# Side-chain swaps in a minibinder against Hepatospora eriocheir RPR2

A tyrosine on one of the target's strands stands out at this site, because two helices of the binder converge on it, touching both its side chain and its backbone. The target is RPR2 from Hepatospora eriocheir, possibly just one domain of the protein, and the binder is a helical minibinder of 86 residues. Every structure and binding outcome here comes from computation, not experiment.

Target sequence: MKKNNISVLEQINYLYKLAIKFPENKSFIKKIVNLTNHNQIKLGKLKRTICFKCNKVLILNKNLLMNYIKKESGFGLSRKCTECQSEKFYVFRNKK

Starting binder sequence: SKAREYLEDLKIMAEEFRKDLDDEDRKILEKVMKEFLKAMREFIKEAEKKGKEDSEEVKKVLKKMMQAAIKAYYYFLQANLLKNLQ

Predicted structure:
């Protein structure tokens, strides 16, 4: 697993670029998911830029809305895919 | 004041956003966020001089400034991910 991580990461990155270039081909995101599962790789921040329901890269002003959200316990960001309407919230805490 | 809360939120977001980037893009994002913070602080000061810092008009502008900062972060995050592939 560790010996192949560099090659797998390179494959994931290339598939991500293909998913941007050919957004109607859902196989690229699906293959990223398969590669991460088989190799137990964490995508980290890359996950924030992908809608896994639509298998598409999220691009501002095309299929992504992001909003500042003020809440009683703090504030955060709303990330919404406009194609499937799925929404995720990322809440920030005050540091002090 | 509630207007100053937006400024504090932007400061917190800027610190969290820079953690997501490598050193080169982090420096650029830090400059961009510093300009957003400066613009917001100056806008709030002018609104306070007019006694309008709690108005709906000021709140709408502060929300737009927050939205712009979030968009800048997202563009940098996505660009950073693409650069690290090459």
């Amino acid at each position: 697993m560790k010996k192949n991580n560099i090659s797998v990461l390179e494959q994931i990155n290339y598939l991500y670029k293909l998913a941007i270039k050919f957004p109607e081909n859902k196989s690229f995101i699906k293959k990223i998911v398969n590669l991460t599962n088989h190799n137990q790789i964490k995508l980290g921040k890359l996950k924030r830029t992908i809608c896994f329901k639509c298998n598409k890269v999220l691009i501002l002003n095309k299929n992504l809305l992001m909003n500042y959200i003020k809440k009683e316990s703090g504030f955060g960001l709303s990330r919404k895919c406009t194609e499937c309407q799925s929404e995720k919230f990322y809440v920030f805490r005050n540091k002090k | 004041s509630k207007a100053r809360e937006y400024l504090e939120d932007l400061k917190i977001m800027a610190e969290e956003f820079r953690k997501d980037l490598d050193d080169e893009d982090r420096k650029i994002l830090e400059k961009v966020m510093k300009e957003f913070l400066k613009a917001m602080r100056e806008f709030i000061k002018e609104a306070e001089k007019k006694g309008k810092e709690d108005s709906e008009e000021v709140k709408k502008v502060l929300k737009k400034m927050m939205q712009a900062a979030i968009k800048a972060y997202y563009y940098f995050l996505q660009a950073n991910l693409l650069k690290n592939l090459q």

The tyrosine is target Y68. The binder's first helix passes it and continues over target F75 and F92 toward K45 and R48. The third helix runs from Y68 across a nonpolar patch formed by target L58, L60, L64 and M66, and ends by the helix bearing target N13, Y16 and K17.

Each variant is made from the working design, meaning the best design so far, and is compared with it. All swaps are in the binder.

## Y75S

Replacing Y75 with serine leaves predicted affinity about level. The tyrosine lies against target L60, which the serine only grazes, and binder D20 picks up a backbone hydrogen bond to target K45. Losing a whole ring costs little, suggesting that this contact is peripheral. The starting sequence remains the working design.

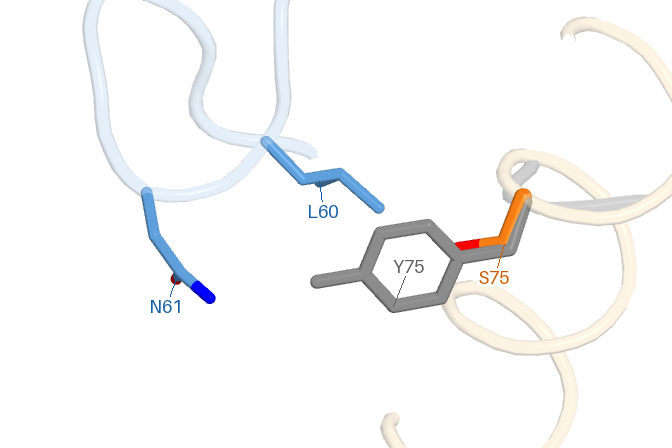
Y75S beside target L60 and N61, with the old side chain gray, the new one orange and target residues blue. Dashes in these pictures mark polar contacts in a single prediction; a bond that most other predictions lack is treated as absent in the text.

## L85E and Q86M

Together, L85E and Q86M are predicted to be harmless, though no help. Glutamate rests on target N13 as leucine does, while methionine gives up the faint touch between binder Q86 and target K17. The end of the binder is probably exposed enough to accommodate a charge. Neither swap is kept.

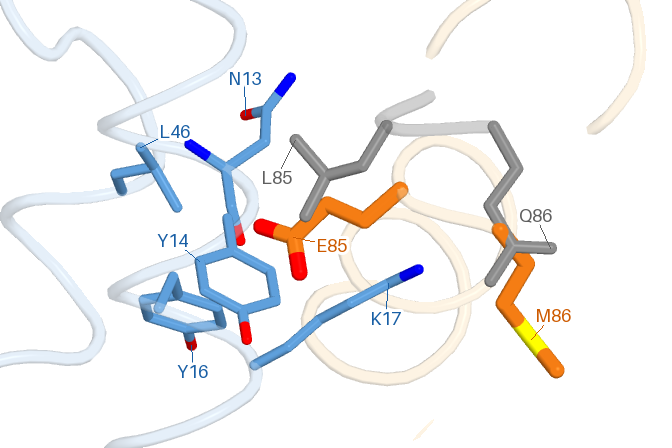
L85E and Q86M near target N13, Y16, K17 and L46.

## Y74Q

With Y74Q, predicted affinity falls. The tyrosine nestles among target T49, L58, L60, L64 and M66 and hydrogen-bonds to the L58 backbone. Glutamine still reaches L60, L64 and M66 but loses T49 and L58, hydrogen bond included. Nearby, binder Q78 loses its hydrogen bond to target Y16, although binder D20 gains a backbone bond to target K45.

This pocket appears to suit a broad ring with a polar tip, which can cover nonpolar side chains and satisfy a backbone group at once. Y74 stays.

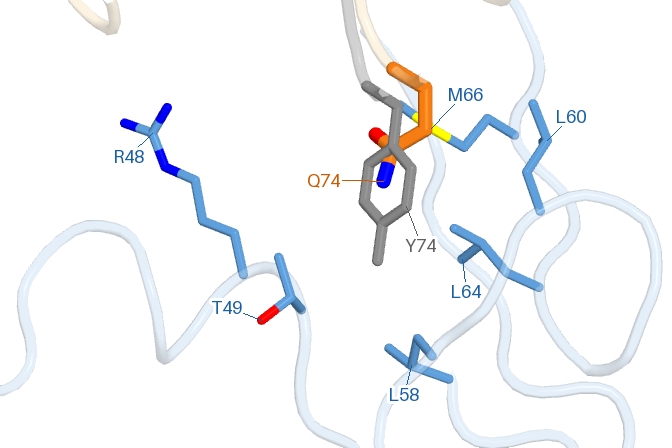
Y74Q among target T49, L58, L60, L64 and M66.

## L77F

Predicted affinity rises with L77F. Leucine touches only target K45, whereas phenylalanine extends to R48 and T49 as well. Lysine and arginine have long hydrocarbon stems beneath their charged ends, and a flat ring resting on those stems plausibly explains the gain.

The surroundings adjust too. Binder Q78 now meets target I20, binder L85 meets target Y16, and binder D20 trades its packing on target K45 for a backbone hydrogen bond. Binder Q67 loses its bond to the target Y68 backbone. This variant becomes the working design.

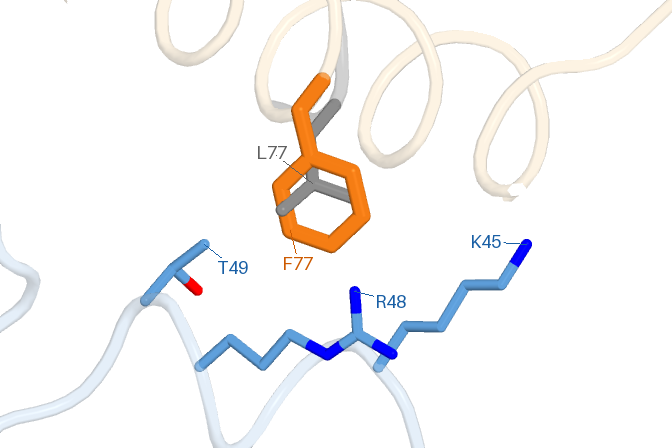
L77F next to target K45, R48 and T49.

## E5W and L81M

The variant combining E5W and L81M is inferior by the score. Tryptophan lies against target K70 but cannot form glutamate's salt bridge, and methionine touches target K45 and L46 just as leucine does. The contacts that binder D20, Q78 and L85 acquired with F77 disappear, while binder Q67 regains its hold on target N67 and the Y68 backbone.

Either swap could be behind this resettling, so neither can be blamed alone. Both are dropped.

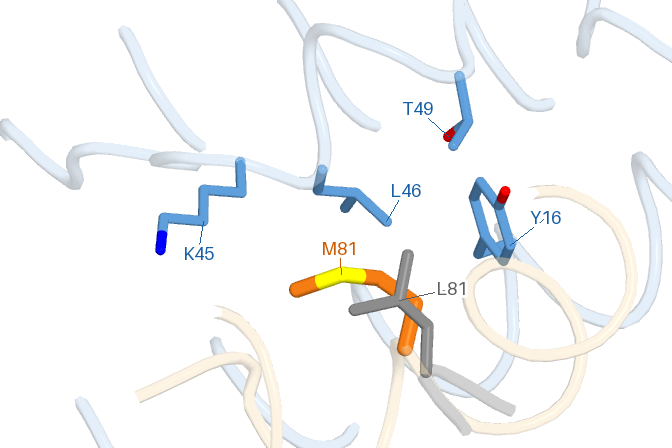
L81M with target Y16, K45, L46 and T49.

## D9L and Y75R

Pairing D9L with Y75R decreases predicted affinity. The aspartate hydrogen-bonds to target Y68, forms a salt bridge with K70, and lies against Y68 and F75. Leucine preserves only the packing. Arginine at binder position 75 sits more firmly on target L60 than the tyrosine, which by now hardly reaches it.

Binder Y6 gains a hydrogen bond to target Y68 and binder I70 meets target N67, evidently without compensating. The missing carboxylate is a likely cause, though the arginine may contribute. The working design is unchanged.

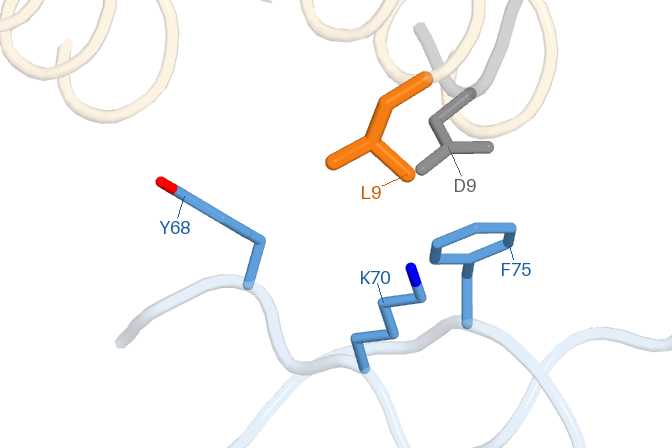
D9L facing target Y68, K70 and F75.

## Y6W and D9I

Y6W and D9I are predicted to be harmful as a pair. Tryptophan takes over tyrosine's contact with target Y68. Isoleucine lies on target Y68 and F75 but offers no hydrogen bond or salt bridge. Binder M13 also leaves target F75, while binder I70 and Y73 gain contacts with target N67 and L77, respectively.

Both variants with a nonpolar residue at position 9 fall behind, which points to the value of its polar bonds, although each carries another swap. Neither change is retained.

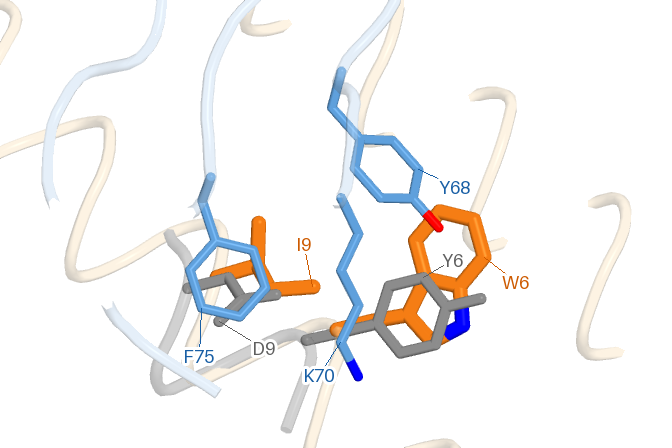
Y6W and D9I around target Y68, K70 and F75.

## Y6F

Y6F makes no appreciable difference to predicted affinity. Phenylalanine rests on target Y68 as tyrosine does, so the hydroxyl seems dispensable. With nothing gained, the working design keeps Y6.

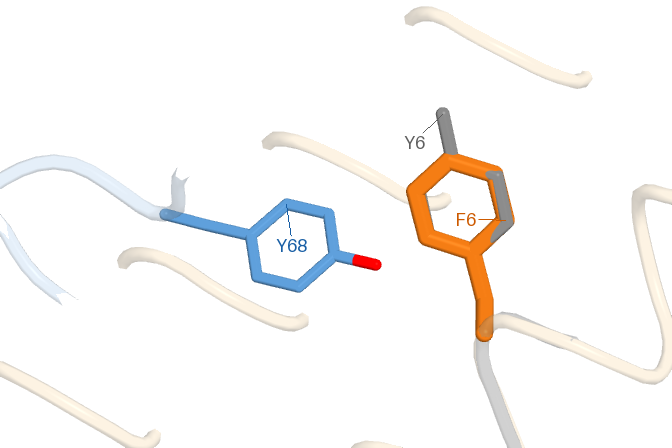
Y6F against target Y68.

## I70F and K71R

Predicted affinity holds steady when I70F and K71R are introduced together. Phenylalanine retains isoleucine's contacts with target M66 and L77 but loses Y68. Arginine keeps lysine's contact with target L60, adds M66 and hydrogen-bonds to N61. Binder M13 shifts from target F92 toward L77. Gains and losses may cancel here, and the pair is set aside.

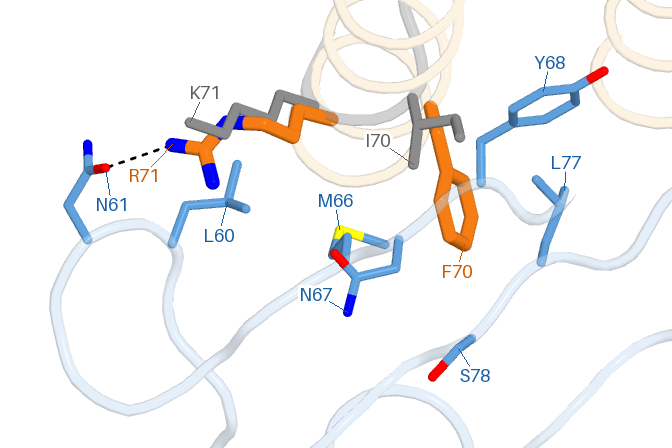
I70F and K71R near target L60, N61, M66, Y68 and L77.

## Y6L

Y6L is predicted to be harmless, without being an improvement. Leucine also lies against target Y68, so this position apparently needs no aromatic ring. The salt bridge from binder E5 to target K70 disappears at no evident cost, which makes its loss a doubtful explanation for the earlier E5W and L81M result. The swap is not adopted.

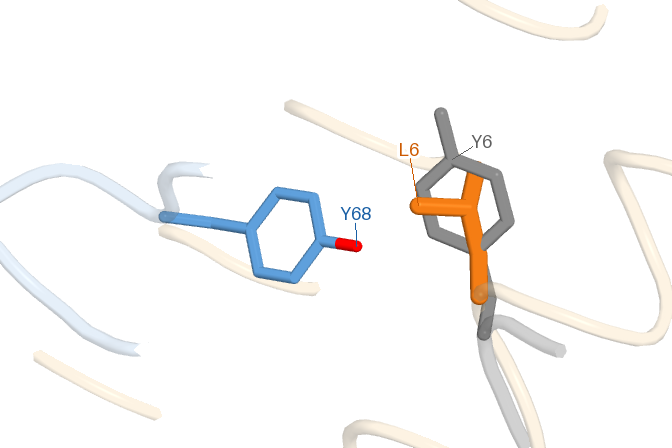
Y6L alongside target Y68.

## M13Y and Y75V

The M13Y and Y75V variant scores about the same as the working design. Tyrosine covers target F75 and F92, as methionine does, and valine stays at the fringe of target L60.

Other contacts reshuffle. Binder F17 moves from target L77 to R48, binder F77 loses target R48, and binder I70 loses target M66. Binder Y6 and K63 gain target K70 and Y68, respectively. The extra bulk seems to be accommodated without benefit, and neither swap goes forward.

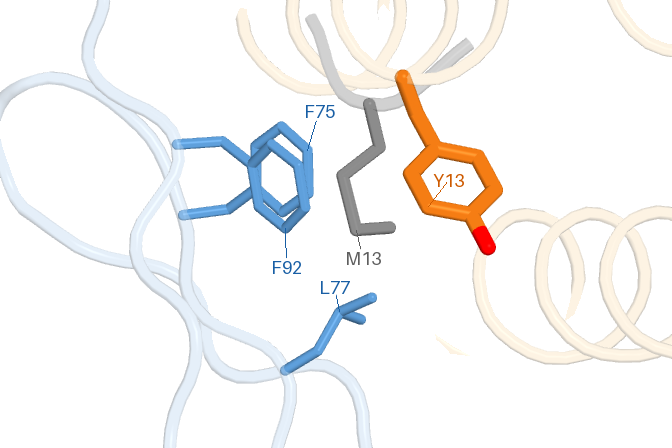
M13Y by target F75, L77 and F92.

## K71E and L85M

K71E with L85M increases predicted affinity. Glutamate lies against target L60 just as lysine does, despite the reversed charge. Methionine keeps leucine's contacts with target N13 and Y16 and also reaches L46.

A longer, flexible side chain may fill this corner better, and an added negative charge may suit the lysine-rich target. The variant cannot separate these possibilities. Both swaps enter the working design.

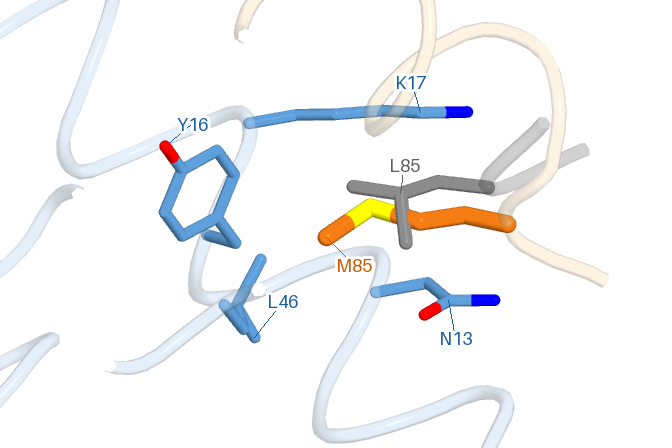
L85M among target N13, Y16, K17 and L46.

## E16K and Q67N

Combined, E16K and Q67N are predicted to be helpful. Lysine rests on target F92 as glutamate does, so the contacts reveal no advantage for that swap. In the working design, binder Q67 merely skims target L65, M66 and N67. Asparagine in its place hydrogen-bonds to target N67 and to the backbone of Y68.

The shorter side chain may present its amide at a better distance from the strand, though a contribution from the lysine cannot be excluded. Both swaps are carried forward.

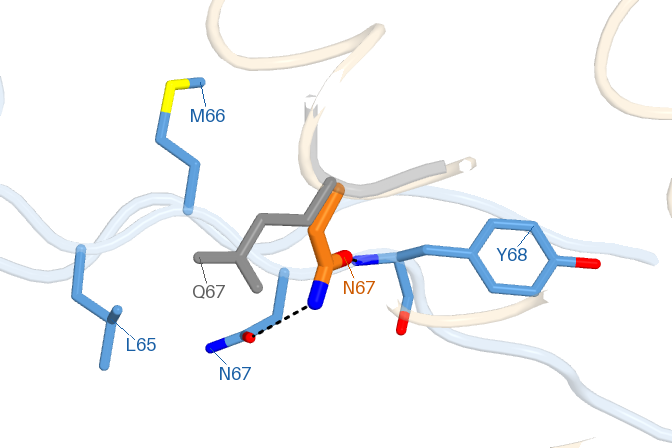
Q67N along target L65, M66, N67 and Y68.

## L81I

L81I has little effect on predicted affinity. Isoleucine meets target K45 and L46 as leucine does, suggesting that either branching pattern fits. The working design keeps leucine.

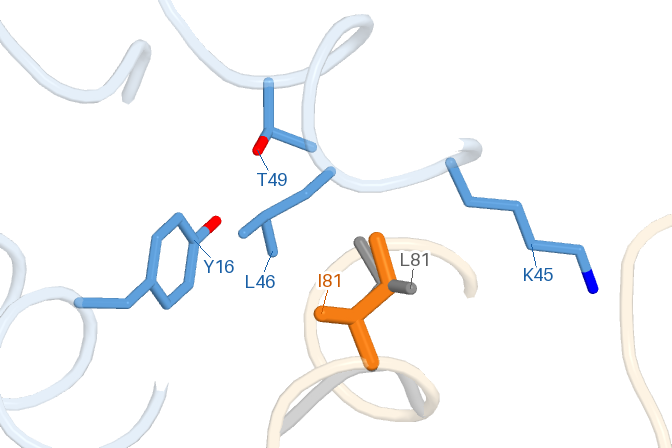
L81I near target Y16, K45, L46 and T49.

## K64Q

Predicted affinity is essentially unmoved by K64Q. Although the position is on the binder's third helix, neither side chain makes a lasting contact with the target, and removing the charge has no evident effect. K64 remains.

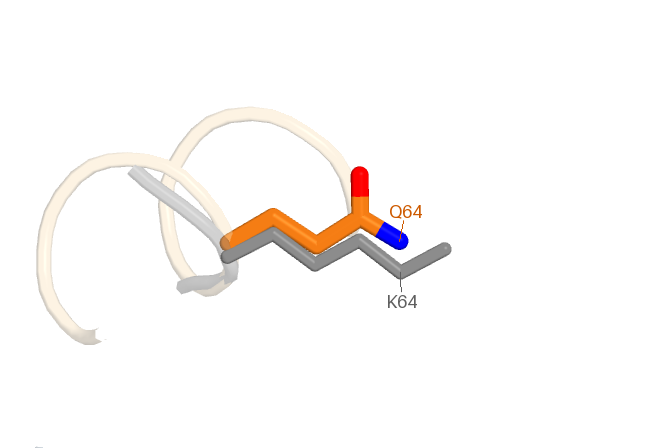
K64Q, with no target residue close enough to be drawn.

## K49R and L81I

K49R plus L81I is neither superior nor inferior by the score. Position 49, on the binder's second helix, has no stable target contact as lysine or arginine. Isoleucine again reproduces leucine's contacts with target K45 and L46, in keeping with its result alone. Neither swap is taken up.

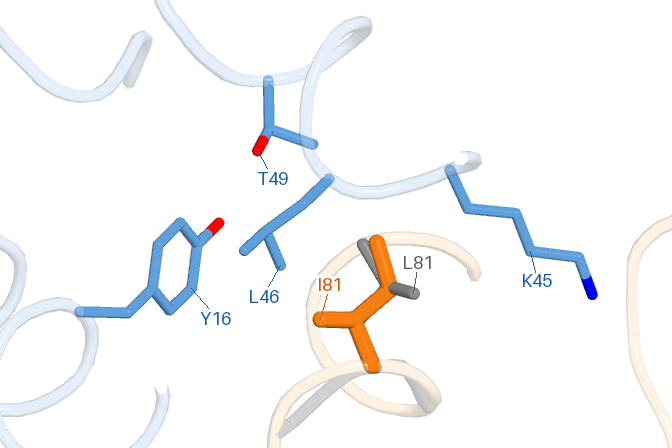
L81I in the setting of target Y16, K45, L46 and T49.

## L21F and E30D

With L21F and E30D, predicted affinity stays roughly where it is. Position 21 lies in a binder loop and position 30 in the second helix, and neither engages the target before or after the change. The working design stands.

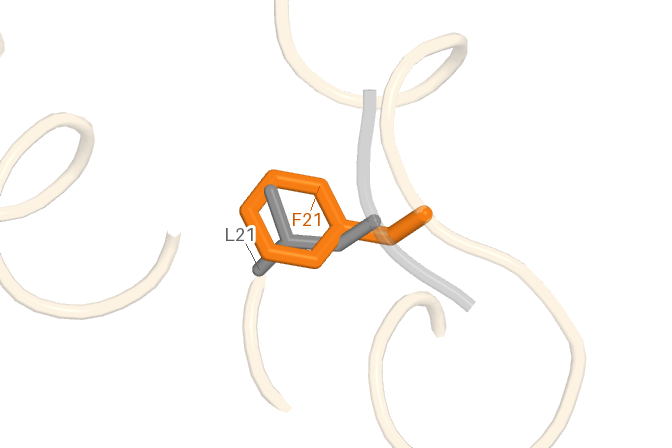
L21F, with no target residue near enough to show.

## L21F and D23E

The L21F and D23E pair is predicted to be neutral. Both are loop positions without consistent target contact, whichever side chain they carry, so the interface probably senses little of the change. Both are left out.

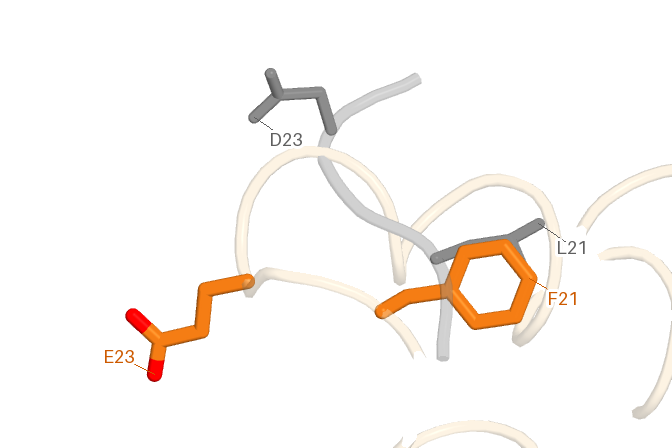
L21F and D23E, with no target residue within drawing range.

## M66P and F77W

Predicted affinity falls sharply with M66P and F77W. In the working design, binder M66 lies on target Y68, and binder F77 on target K45, R48 and T49. The variant yields no reliable model of the complex, so its contacts cannot be read.

Proline lacks the backbone NH that a helix needs and could distort the third helix, while tryptophan could be too large for the space phenylalanine fills. Either or both may be responsible, and both are discarded.

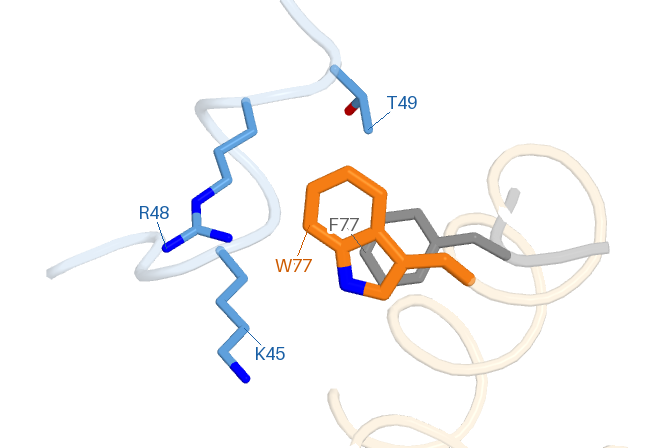
F77W at target K45, R48 and T49.

## The resulting design

The best design overall carries E16K, Q67N, K71E, L77F and L85M. It is far superior to the starting binder by the score, and its interface is modelled with confidence.

Final binder sequence: SKAREYLEDLKIMAEKFRKDLDDEDRKILEKVMKEFLKAMREFIKEAEKKGKEDSEEVKKVLKKMMNAAIEAYYYFFQANLLKNMQ

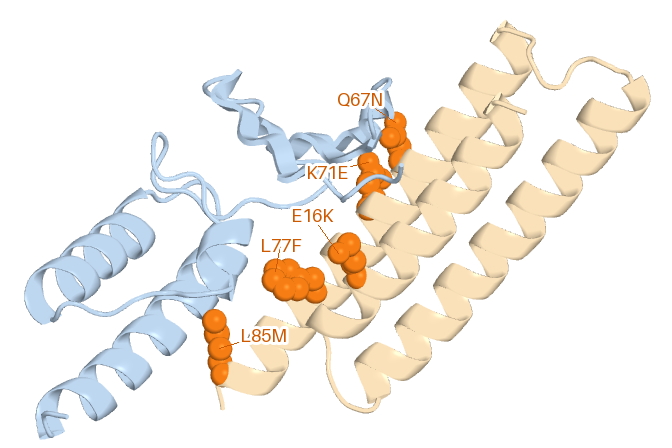
The whole final complex, with the target pale blue, the binder pale orange and side chains that differ from the start as orange spheres.

## What this target wants from a binder

The predictions favor two aromatic anchors on the binder's third helix, each supported by a single-swap variant. Tyrosine at 74 fills the pocket around target L58, L60, L64 and M66 and bonds to the L58 backbone. Phenylalanine at 77 covers target K45, R48 and T49.

Around target Y68, they favor polar partners: aspartate at binder 9 for target Y68 and K70, and asparagine at binder 67 for target N67 and the Y68 backbone. Methionine at binder 85 suits the corner by target Y16 and L46. These preferences, like those for binder K16 and E71, rest on paired swaps and are less certain. Binder D20 and Y73 supply polar bonds to target R48, and binder Q78 to target Y16 and the L58 backbone, though none of them is varied.

There is latitude at binder position 6, which accepts tyrosine, phenylalanine or leucine, at 81, which accepts leucine or isoleucine, and at 75, which can be small. The swaps tried away from the interface bring no predicted gain. The predictions argue against glutamine at 74, against the variants that make position 9 nonpolar, against E5W with L81M, and most strongly against proline at 66 combined with tryptophan at 77.